# Molecular recognition of a GNAT family acetyltransferase by a minibinder

The target is a GNAT family acetyltransferase from Micrococcales.

Target sequence: MQHDIVLGAHDVTLVPLGYEHAAALLALVDDDLWAGLSTPRPRTTADVELMVLRAWESPTRWSFAVLDARTGEVRGSTSLYEVDRDHRRAVVGLTFYGRRWWGGATNPATKLALLGHAFDGWGLHRVALRVDPANVRSVAAVERLGGVREGLLRGHRTTPDGATADSLSFSILSSEWPDVRAGLERRLTGGPLPTPLSAAPALAAATPEPRSTLQPA

Starting binder sequence: MNKIEIIEQFSELFKEELKNMSKEEKEELRKDPEAFIEKFIKRGFNKFKDFSDFLFSLSDSEKSRFEKNLRRILLSLYRDEQEEEEEKEK

The two are predicted to dock like this:
């Protein structure tokens, strides 16, 4: 979707992913970061711009650039995808950040903004998260966030090297969101919100591990 | 064919064009990349029926958006190639 949604939480602003972000996003990518993803590593600005265009042409994907709220520096990208407003569900993922942002507030603030929009803005009933089951830190992070394990999706995706891989599915329901939000707020508490906007409730952090999320099938 | 598949095929054709251009074509491209790319796109639609059939299946607004995105991607391919050549000359 080519959309106009802007979100903010603590020290991040999420803006619609566009071509203007491609060079900065490319500069964040290296082999170690991309090893946890399911698509070939982008090598050029044109490669990232094609990724942007794929996101725009998807009728069920809302993709964002994650910006530093103070400076506008591109920190990474994330998405709501497999969005189904009729069945009130989505998936959070397709997420990566530059290495300097790992283990800090970027991912938890980003989750706060996205989950706040999904549950409080769109009134969704369910948000899923999918992780590589071999990534034990990401598994622990989603469970700590309050994600409920639903099961293993056998042969769900293809890795960058062409192998078949499983995905581990978790979900958060709308009835669980107030507790998840409160947990995220506590982890991010230590000062006032970084933006003057009407604050969406801030969300607690995921693990400090790299934001490698599984591609949807 | 869908929009992405056609843009990918145009991208491969343009990469090959960049490798095989005459000295005069290289100078034309350097002087006005956008004009050169517009001519390249027009030639592609004239040459390949599947490309022109897809384009004619679009509304005027969809066609305008598609052509804009195609021009953007091909311009980025040219700029990426120029950056690579500059790095090799260092």
């Amino acid at each position: 979707m080519q959309h106009d949604i802007v979100l903010g939480a603590h020290d991040v602003t999420l803006v619609p992913l566009g071509y203007e972000h491609a060079a900065a996003l490319l500069a964040l990518v290296d082999d170690d970061l991309w090893a946890g993803l399911s698509t070939p590593r982008p090598r050029t600005t044109a490669d990232v711009e094609l990724m942007v265009l794929r996101a725009w042409e998807s009728p069920t994907r809302w993709s964002f650039a994650v910006l530093d709220a103070r400076t506008g520096e591109v920190r990474g990208s994330t998405s709501l995808y497999e969005v189904d407003r009729d069945h009130r569900r989505a998936v959070v993922g397709l997420t990566f950040y530059g290495r300097r942002w790992w283990g800090g507030a970027t991912n938890p603030a980003t989750k706060l903004a996205l989950l706040g929009h999904a549950f409080d803005g769109w009134g969704l009933h369910r948000v899923a998260l999918r992780v590589d089951p071999a990534n034990v830190r990401s598994v622990a992070a989603v469970e700590r966030l309050g994600g409920v394990r639903e099961g293993l999706l056998r042969g769900h995706r293809t890795t960058p090297d062409g192998a078949t891989a499983d995905s581990l599915s978790f979900s958060i329901l709308s009835s669980e969101w107030p507790d998840v939000r409160a947990g995220l707020e506590r982890r991010l508490t230590g000062g006032p919100l970084p933006t003057p906007l009407s604050a969406a409730p801030a969300l607690a952090a995921a693990t400090p591990e790299p934001r490698s999320t599984l591609q949807p099938a | 064919m869908n929009k992405i598949e056609i843009i990918e095929q145009f991208s491969e054709l343009f990469k090959e064009e960049l490798k095989n251009m005459s000295k005069e074509e290289k100078e034309e491209l350097r002087k006005d990349p956008e004009a050169f790319i517009e001519k390249f796109i027009k030639r592609g639609f004239n040459k390949f029926k599947d490309f022109s059939d897809f384009l004619f299946s679009l509304s005027d607004s969809e066609k305008s958006r598609f052509e804009k995105n195609l021009r953007r991607i091909l311009l980025s391919l040219y700029r990426d190639e120029q950056e690579e050549e500059e790095e090799k000359e260092k």

All structures and binding effects here are computed rather than measured, and may be mistaken.

## Around the target's Ala46 and Glu49

The first design makes E8R+R72N+L77I in the starting binder, which is the reference until a better design replaces it. Binder Glu8 and Arg72 form salt bridges with target Arg54 and Glu49, respectively. Arg72 also touches target Tyr19, and binder Leu77 rests on target Ala46. Following these edits, the binder is predicted to bind less tightly.

Arg8 finds no steady partner, Asn72 keeps Tyr19 but only hydrogen-bonds to Glu49, and Ile77 scarcely reaches Ala46. Binder Asp80 also loses its hydrogen bond to target Thr44. These losses may add up.

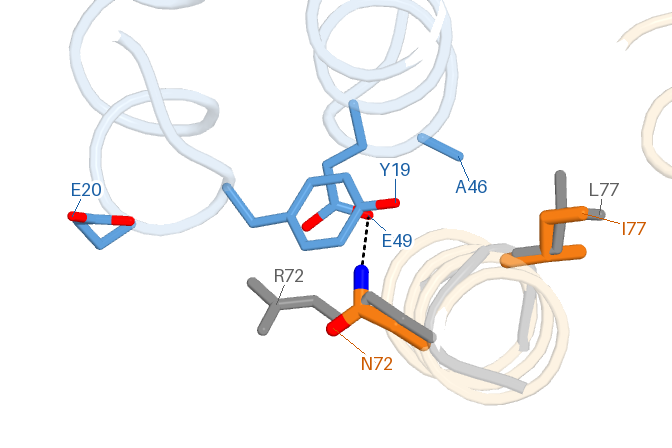
R72N and L77I near target Tyr19, Ala46 and Glu49, with old side chains gray, new ones orange and target residues blue. Throughout, dashed lines are the polar contacts of just the one model drawn; the text goes by what most predictions agree on, which may be fewer bonds.

S76T alters a serine that touches target Ala46 and hydrogen-bonds to Glu49. The edit appears to improve predicted binding, and this design becomes the reference. Threonine keeps the hydrogen bond while fitting against target Thr45, Ala46 and Glu49. Its extra methyl group probably fills space without sacrificing the hydroxyl.

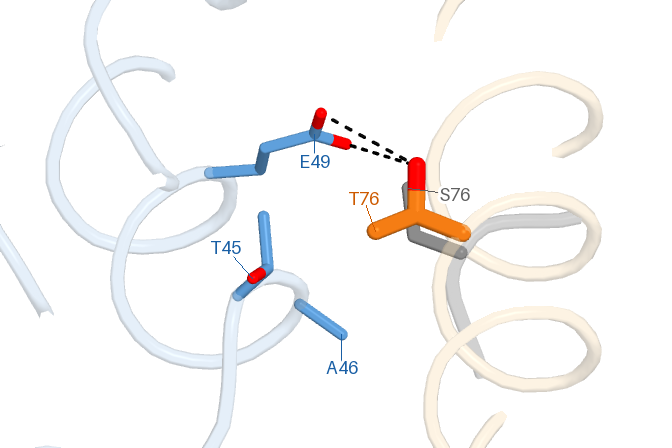
S76T beside target Thr45, Ala46 and Glu49.

## Along the target helix toward Glu57

I4M+E8R+R65F replaces binder Ile4, which lies against target Leu50, Leu53 and Arg54; Glu8, which meets Leu50 and Arg54; and Arg65, which has no steady partner. With these edits, predicted affinity falls sharply. Met4 keeps the same neighbors and Phe65 reaches target Gln2 and Leu53, but Arg8 disengages. Repulsion from Arg54 or a poorly suited ring at position 65 could contribute.

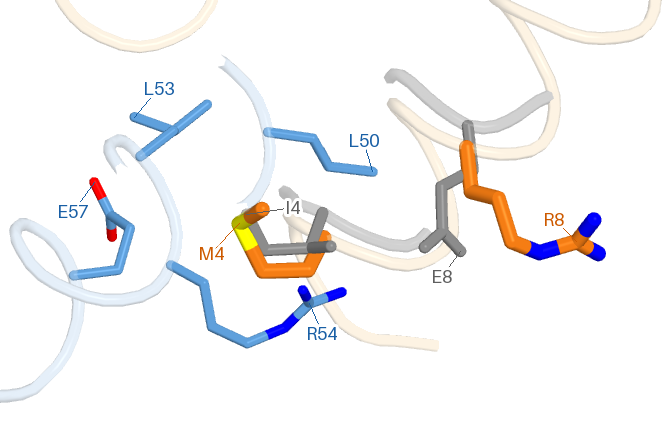
I4M and E8R facing target Leu50, Leu53, Arg54 and Glu57.

K3L+I7V+R72H changes binder Lys3, salt-bridged to target Glu57; Ile7, which grazes target Leu50 and Leu53; and Arg72, which touches target Tyr19 and pairs with Glu49. Against the reference, the variant is predicted to bind tighter. It becomes the reference, carrying these edits forward with S76T.

Leu3 lies against target Leu53 and Glu57, Val7 settles on Leu53, and His72 keeps Tyr19 while hydrogen-bonding to Glu49. Binder Ile73 gains Tyr19 and Glu49, and binder Arg65 now pairs with Glu57. Better nonpolar packing plausibly outweighs the surrendered salt bridges, though no single edit can be credited.

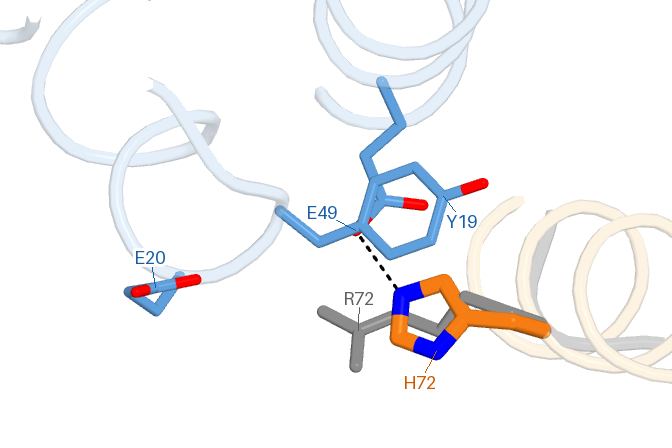
R72H beside target Tyr19, Glu20 and Glu49.

## The rim and the helices behind it

In E34K+K63R+R65Y, only binder Arg65 starts with a steady contact, its salt bridge to target Glu57. Following these edits, the binder is expected to bind far less tightly. None of the new side chains engages the target, the binder shifts position, and its Ile73 leaves target Tyr19 and Glu49. The cost may lie in that displacement, whose cause is unclear.

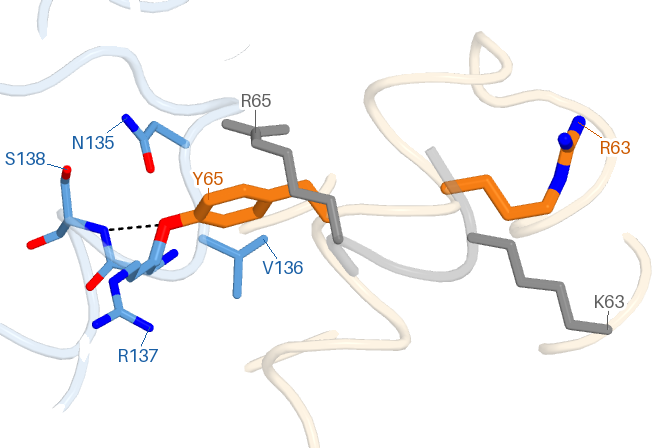
R65Y and K63R, with the old binder laid onto the new pose and target Asn135, Val136, Arg137 and Ser138 drawn.

P33A replaces a proline in the binder's third helix that has no lasting target contact. The edit appears to impair predicted binding severely. Ala33 is equally detached, while binder Ile73 loses target Leu53. The contacts hardly explain so large an effect; proline's rigid backbone may help set the fold.

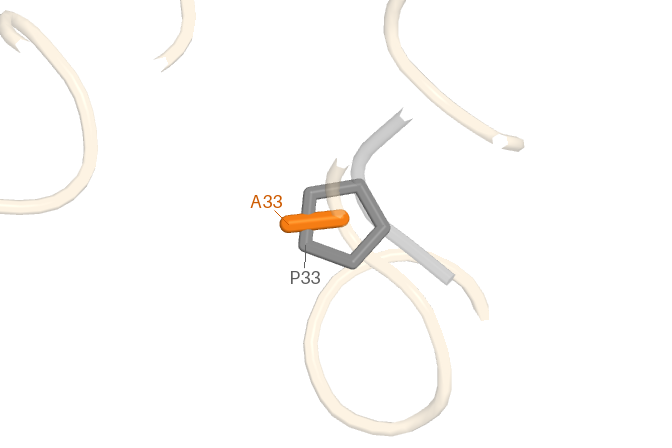
P33A, with no target residue close enough to draw.

## Charges at the target's Asp47, Arg54 and Glu57

I4Y+E62R+L77A alters binder Ile4, now against target Leu53, Arg54 and Glu57; the unengaged Glu62; and Leu77, on target Ala46. With these edits, predicted affinity roughly holds, so the reference stays. Tyr4 touches target Leu50 and Arg54, Arg62 pairs with Glu57, and Ala77 only brushes Ala46. Binder Lys15 gains a salt bridge to target Asp47 as binder Glu8 loses its own, so gains and losses may cancel.

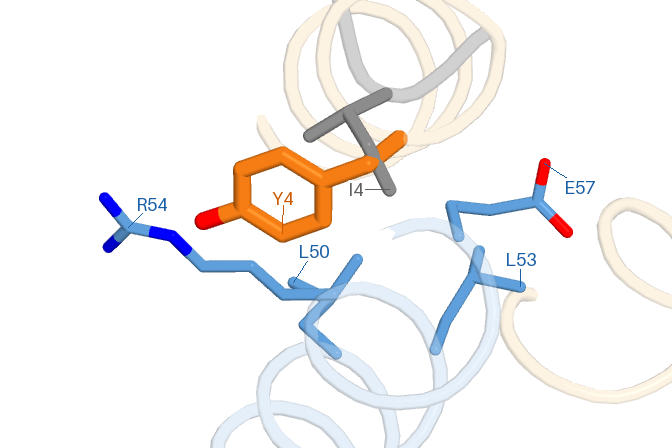
I4Y among target Leu50, Leu53, Arg54 and Glu57.

K15R+F56N+E62R changes three binder residues without steady target partners. Variant and reference are predicted to bind about equally. Asn56 and Arg62 stay unengaged, while Arg15 pairs with target Asp47. An exposed salt bridge may earn little because water already satisfies both charges.

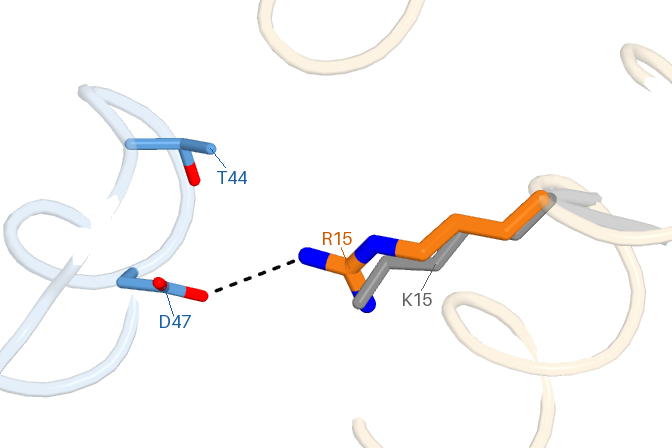
K15R near target Thr44 and Asp47.

E8K+E62R+L77A reverses the charges of binder Glu8, which touches target Leu50 and pairs with Arg54, and of the free Glu62, while trimming Leu77 at target Ala46. The binder is expected to bind about as tightly as the reference.

Lys8 keeps only Leu50, and Ala77 hardly reaches Ala46. Binder Arg62 takes over target Glu57 from Arg65, and binder Lys15 pairs with target Asp47. The bridge to Arg54 thus seems dispensable, at least when other pairs form.

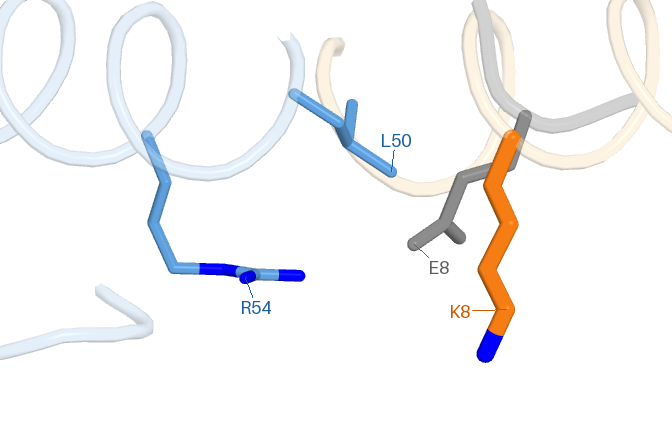
E8K opposite target Leu50 and Arg54.

## The target's Thr44 loop and neighboring surfaces

L3I+H72I+D80S replaces binder Leu3, on target Leu53 and Glu57; His72, on target Tyr19 and Glu49; and Asp80, which hydrogen-bonds to target Thr44 and the Ala46 backbone. The edits appear to impair predicted binding.

Ile3 keeps only Glu57, Ile72 keeps only Tyr19, and Ser80 lets go. Binder Ile73 also loses Tyr19 and Leu53. A carboxylate suits the exposed backbone amides at the start of a helix, so removing Asp80 may compound the poorer packing.

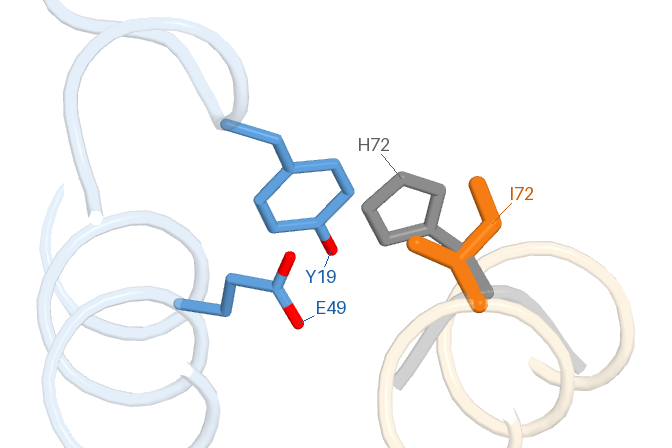
H72I beside target Tyr19 and Glu49.

S11V changes a serine on the binder's first helix that lacks a steady partner. With valine there, predicted affinity holds. Val11 makes no lasting contact either, so its nonpolar surface probably goes unused.

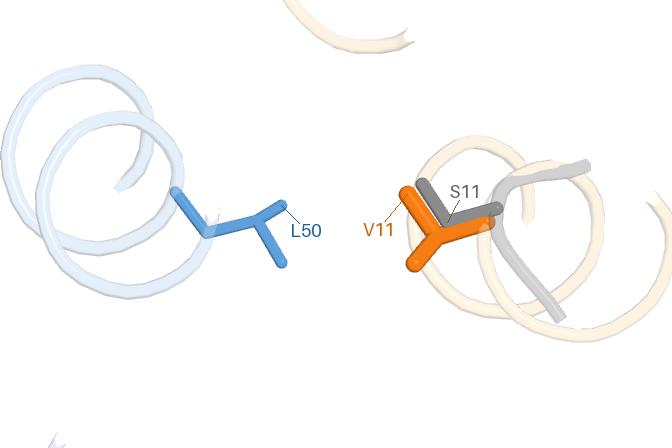
S11V near target Leu50.

E8P+L77G+D80E alters binder Glu8 at target Leu50 and Arg54, Leu77 at target Ala46, and Asp80 at target Thr44 and Ala46. Against the reference, the variant is predicted to bind far more weakly.

Glu80 touches Thr44 and hydrogen-bonds to target Thr45 and Ala46, but Pro8 retains only Leu50, Gly77 barely meets Ala46, and binder Val7 leaves target Leu53. Proline and glycine tend to destabilize helices and may unsettle both contact helices here.

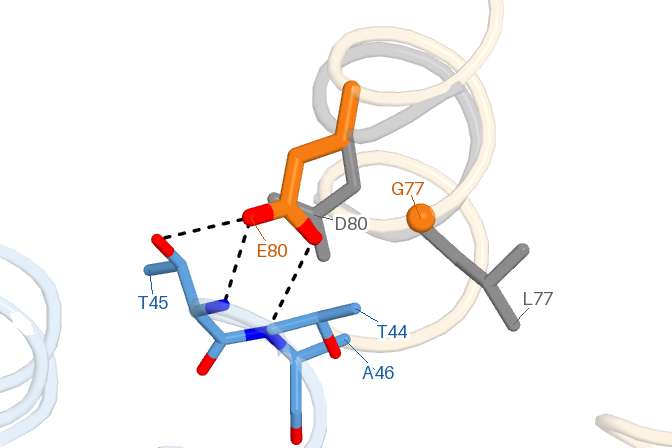
D80E and L77G beside target Thr44, Thr45 and Ala46.

K15R alone replaces a lysine with no steady contact in the reference. Following this edit, the binder is expected to bind about as tightly. Arg15 again pairs with target Asp47, suggesting that this peripheral bridge adds little.

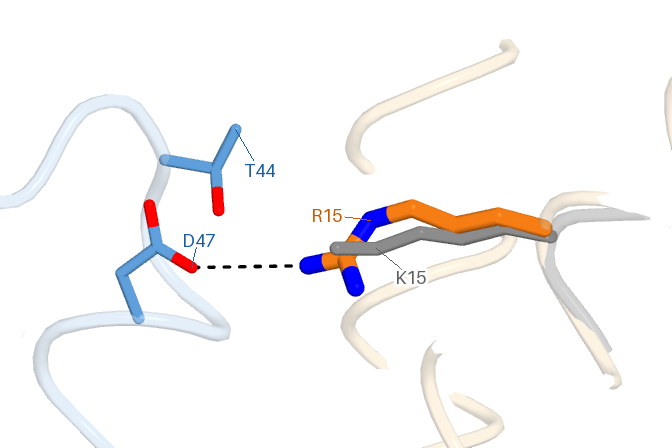
K15R with target Thr44 and Asp47.

## The target's Tyr19, Leu53 and adjoining rim

I4E+N69L+L77A changes binder Ile4, on target Leu53, Arg54 and Glu57; Asn69, which hydrogen-bonds to target Tyr19 and touches Leu53; and Leu77, on target Ala46. The edits appear to impair predicted binding greatly. The binder cannot be placed reliably, so its new contacts are unknown. A charge beside Leu53 and the removal of Asn69's amide are both plausible causes.

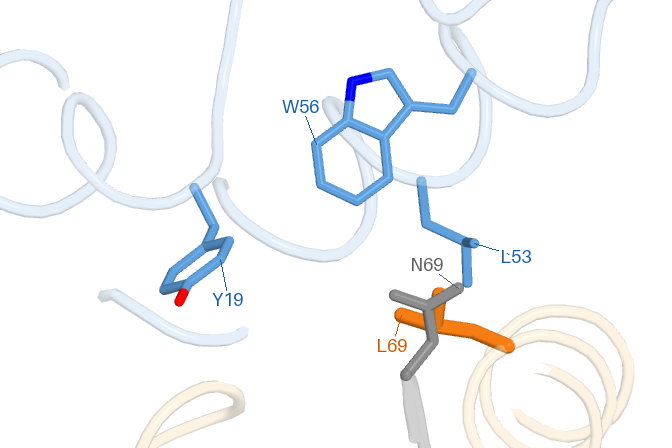
N69L with target Tyr19, Leu53 and Trp56.

E62R alone changes the unengaged glutamate on the binder's fifth helix. With this edit, predicted affinity holds. Arg62 finds no steady partner, and binder Arg65 loses its bridge to target Glu57, which therefore seems to matter little.

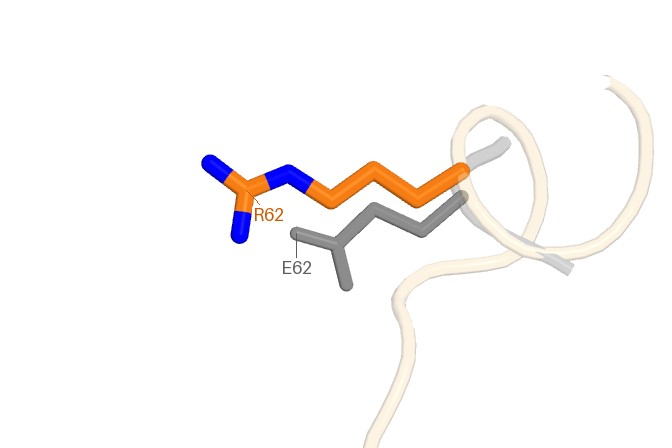
E62R, with no target residue near enough to draw.

N69M replaces only the asparagine that hydrogen-bonds to target Tyr19 and rests on Leu53. Against the reference, the variant is predicted to bind much more weakly. Met69 touches target Leu53 and Trp56 but gives up the hydrogen bond, and binder Ile73 loses target Tyr19 and Glu49. The small amide probably positions the helix in a way that extra nonpolar contact cannot.

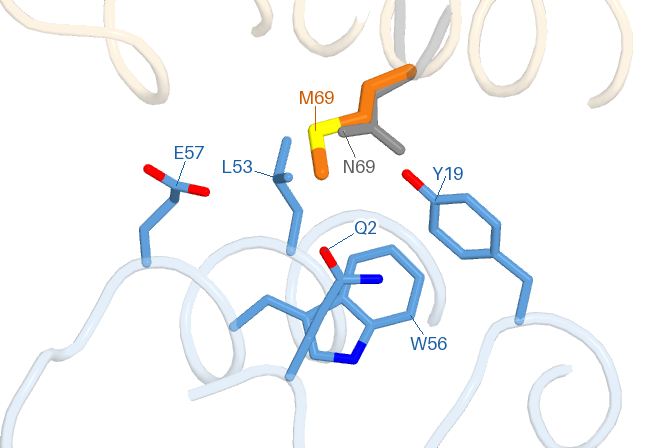
N69M among target Tyr19, Leu53 and Trp56.

## The interface as a whole

The best design carries K3L+I7V+R72H+S76T. It is predicted to bind far better than the starting binder, through a confidently modelled interface.

Final sequence: MNLIEIVEQFSELFKEELKNMSKEEKEELRKDPEAFIEKFIKRGFNKFKDFSDFLFSLSDSEKSRFEKNLRHILLTLYRDEQEEEEEKEK

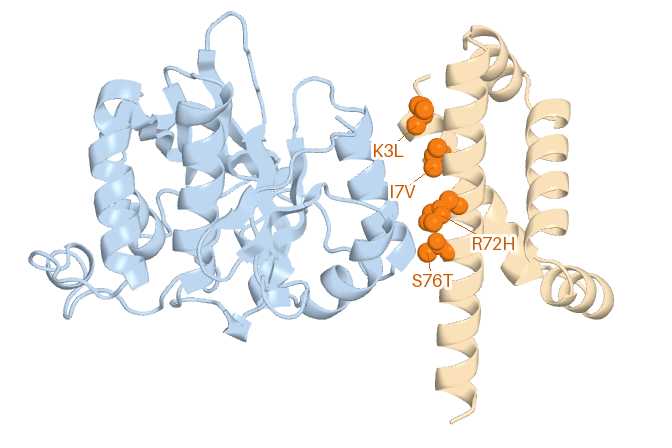
The final complex, with the target pale blue, the binder pale orange and side chains that differ from the start as orange spheres.

On the binder's first helix, the predictions favor aliphatic Leu3, Ile4 and Val7 around target Leu53. On its fifth helix, they favor Asn69's amide at target Tyr19, with His72's polar ring and nonpolar Ile73 spanning target Tyr19 and Glu49. Further along, binder Thr76 supplies both packing and a hydroxyl for Glu49, and binder Asp80 offers a carboxylate to target Thr44 and the Ala46 backbone. Among these positions, the evidence is clearest for Asn69 and Thr76, where single edits isolate the effect.

Extra salt bridges at the rim bring no predicted gain. The predictions argue against replacing binder Pro33 with alanine or making Asn69 nonpolar. Less certainly, because those edits come in groups, they also disfavor arginine at binder position 8, aromatic rings at 65, and proline or glycine within the contact helices.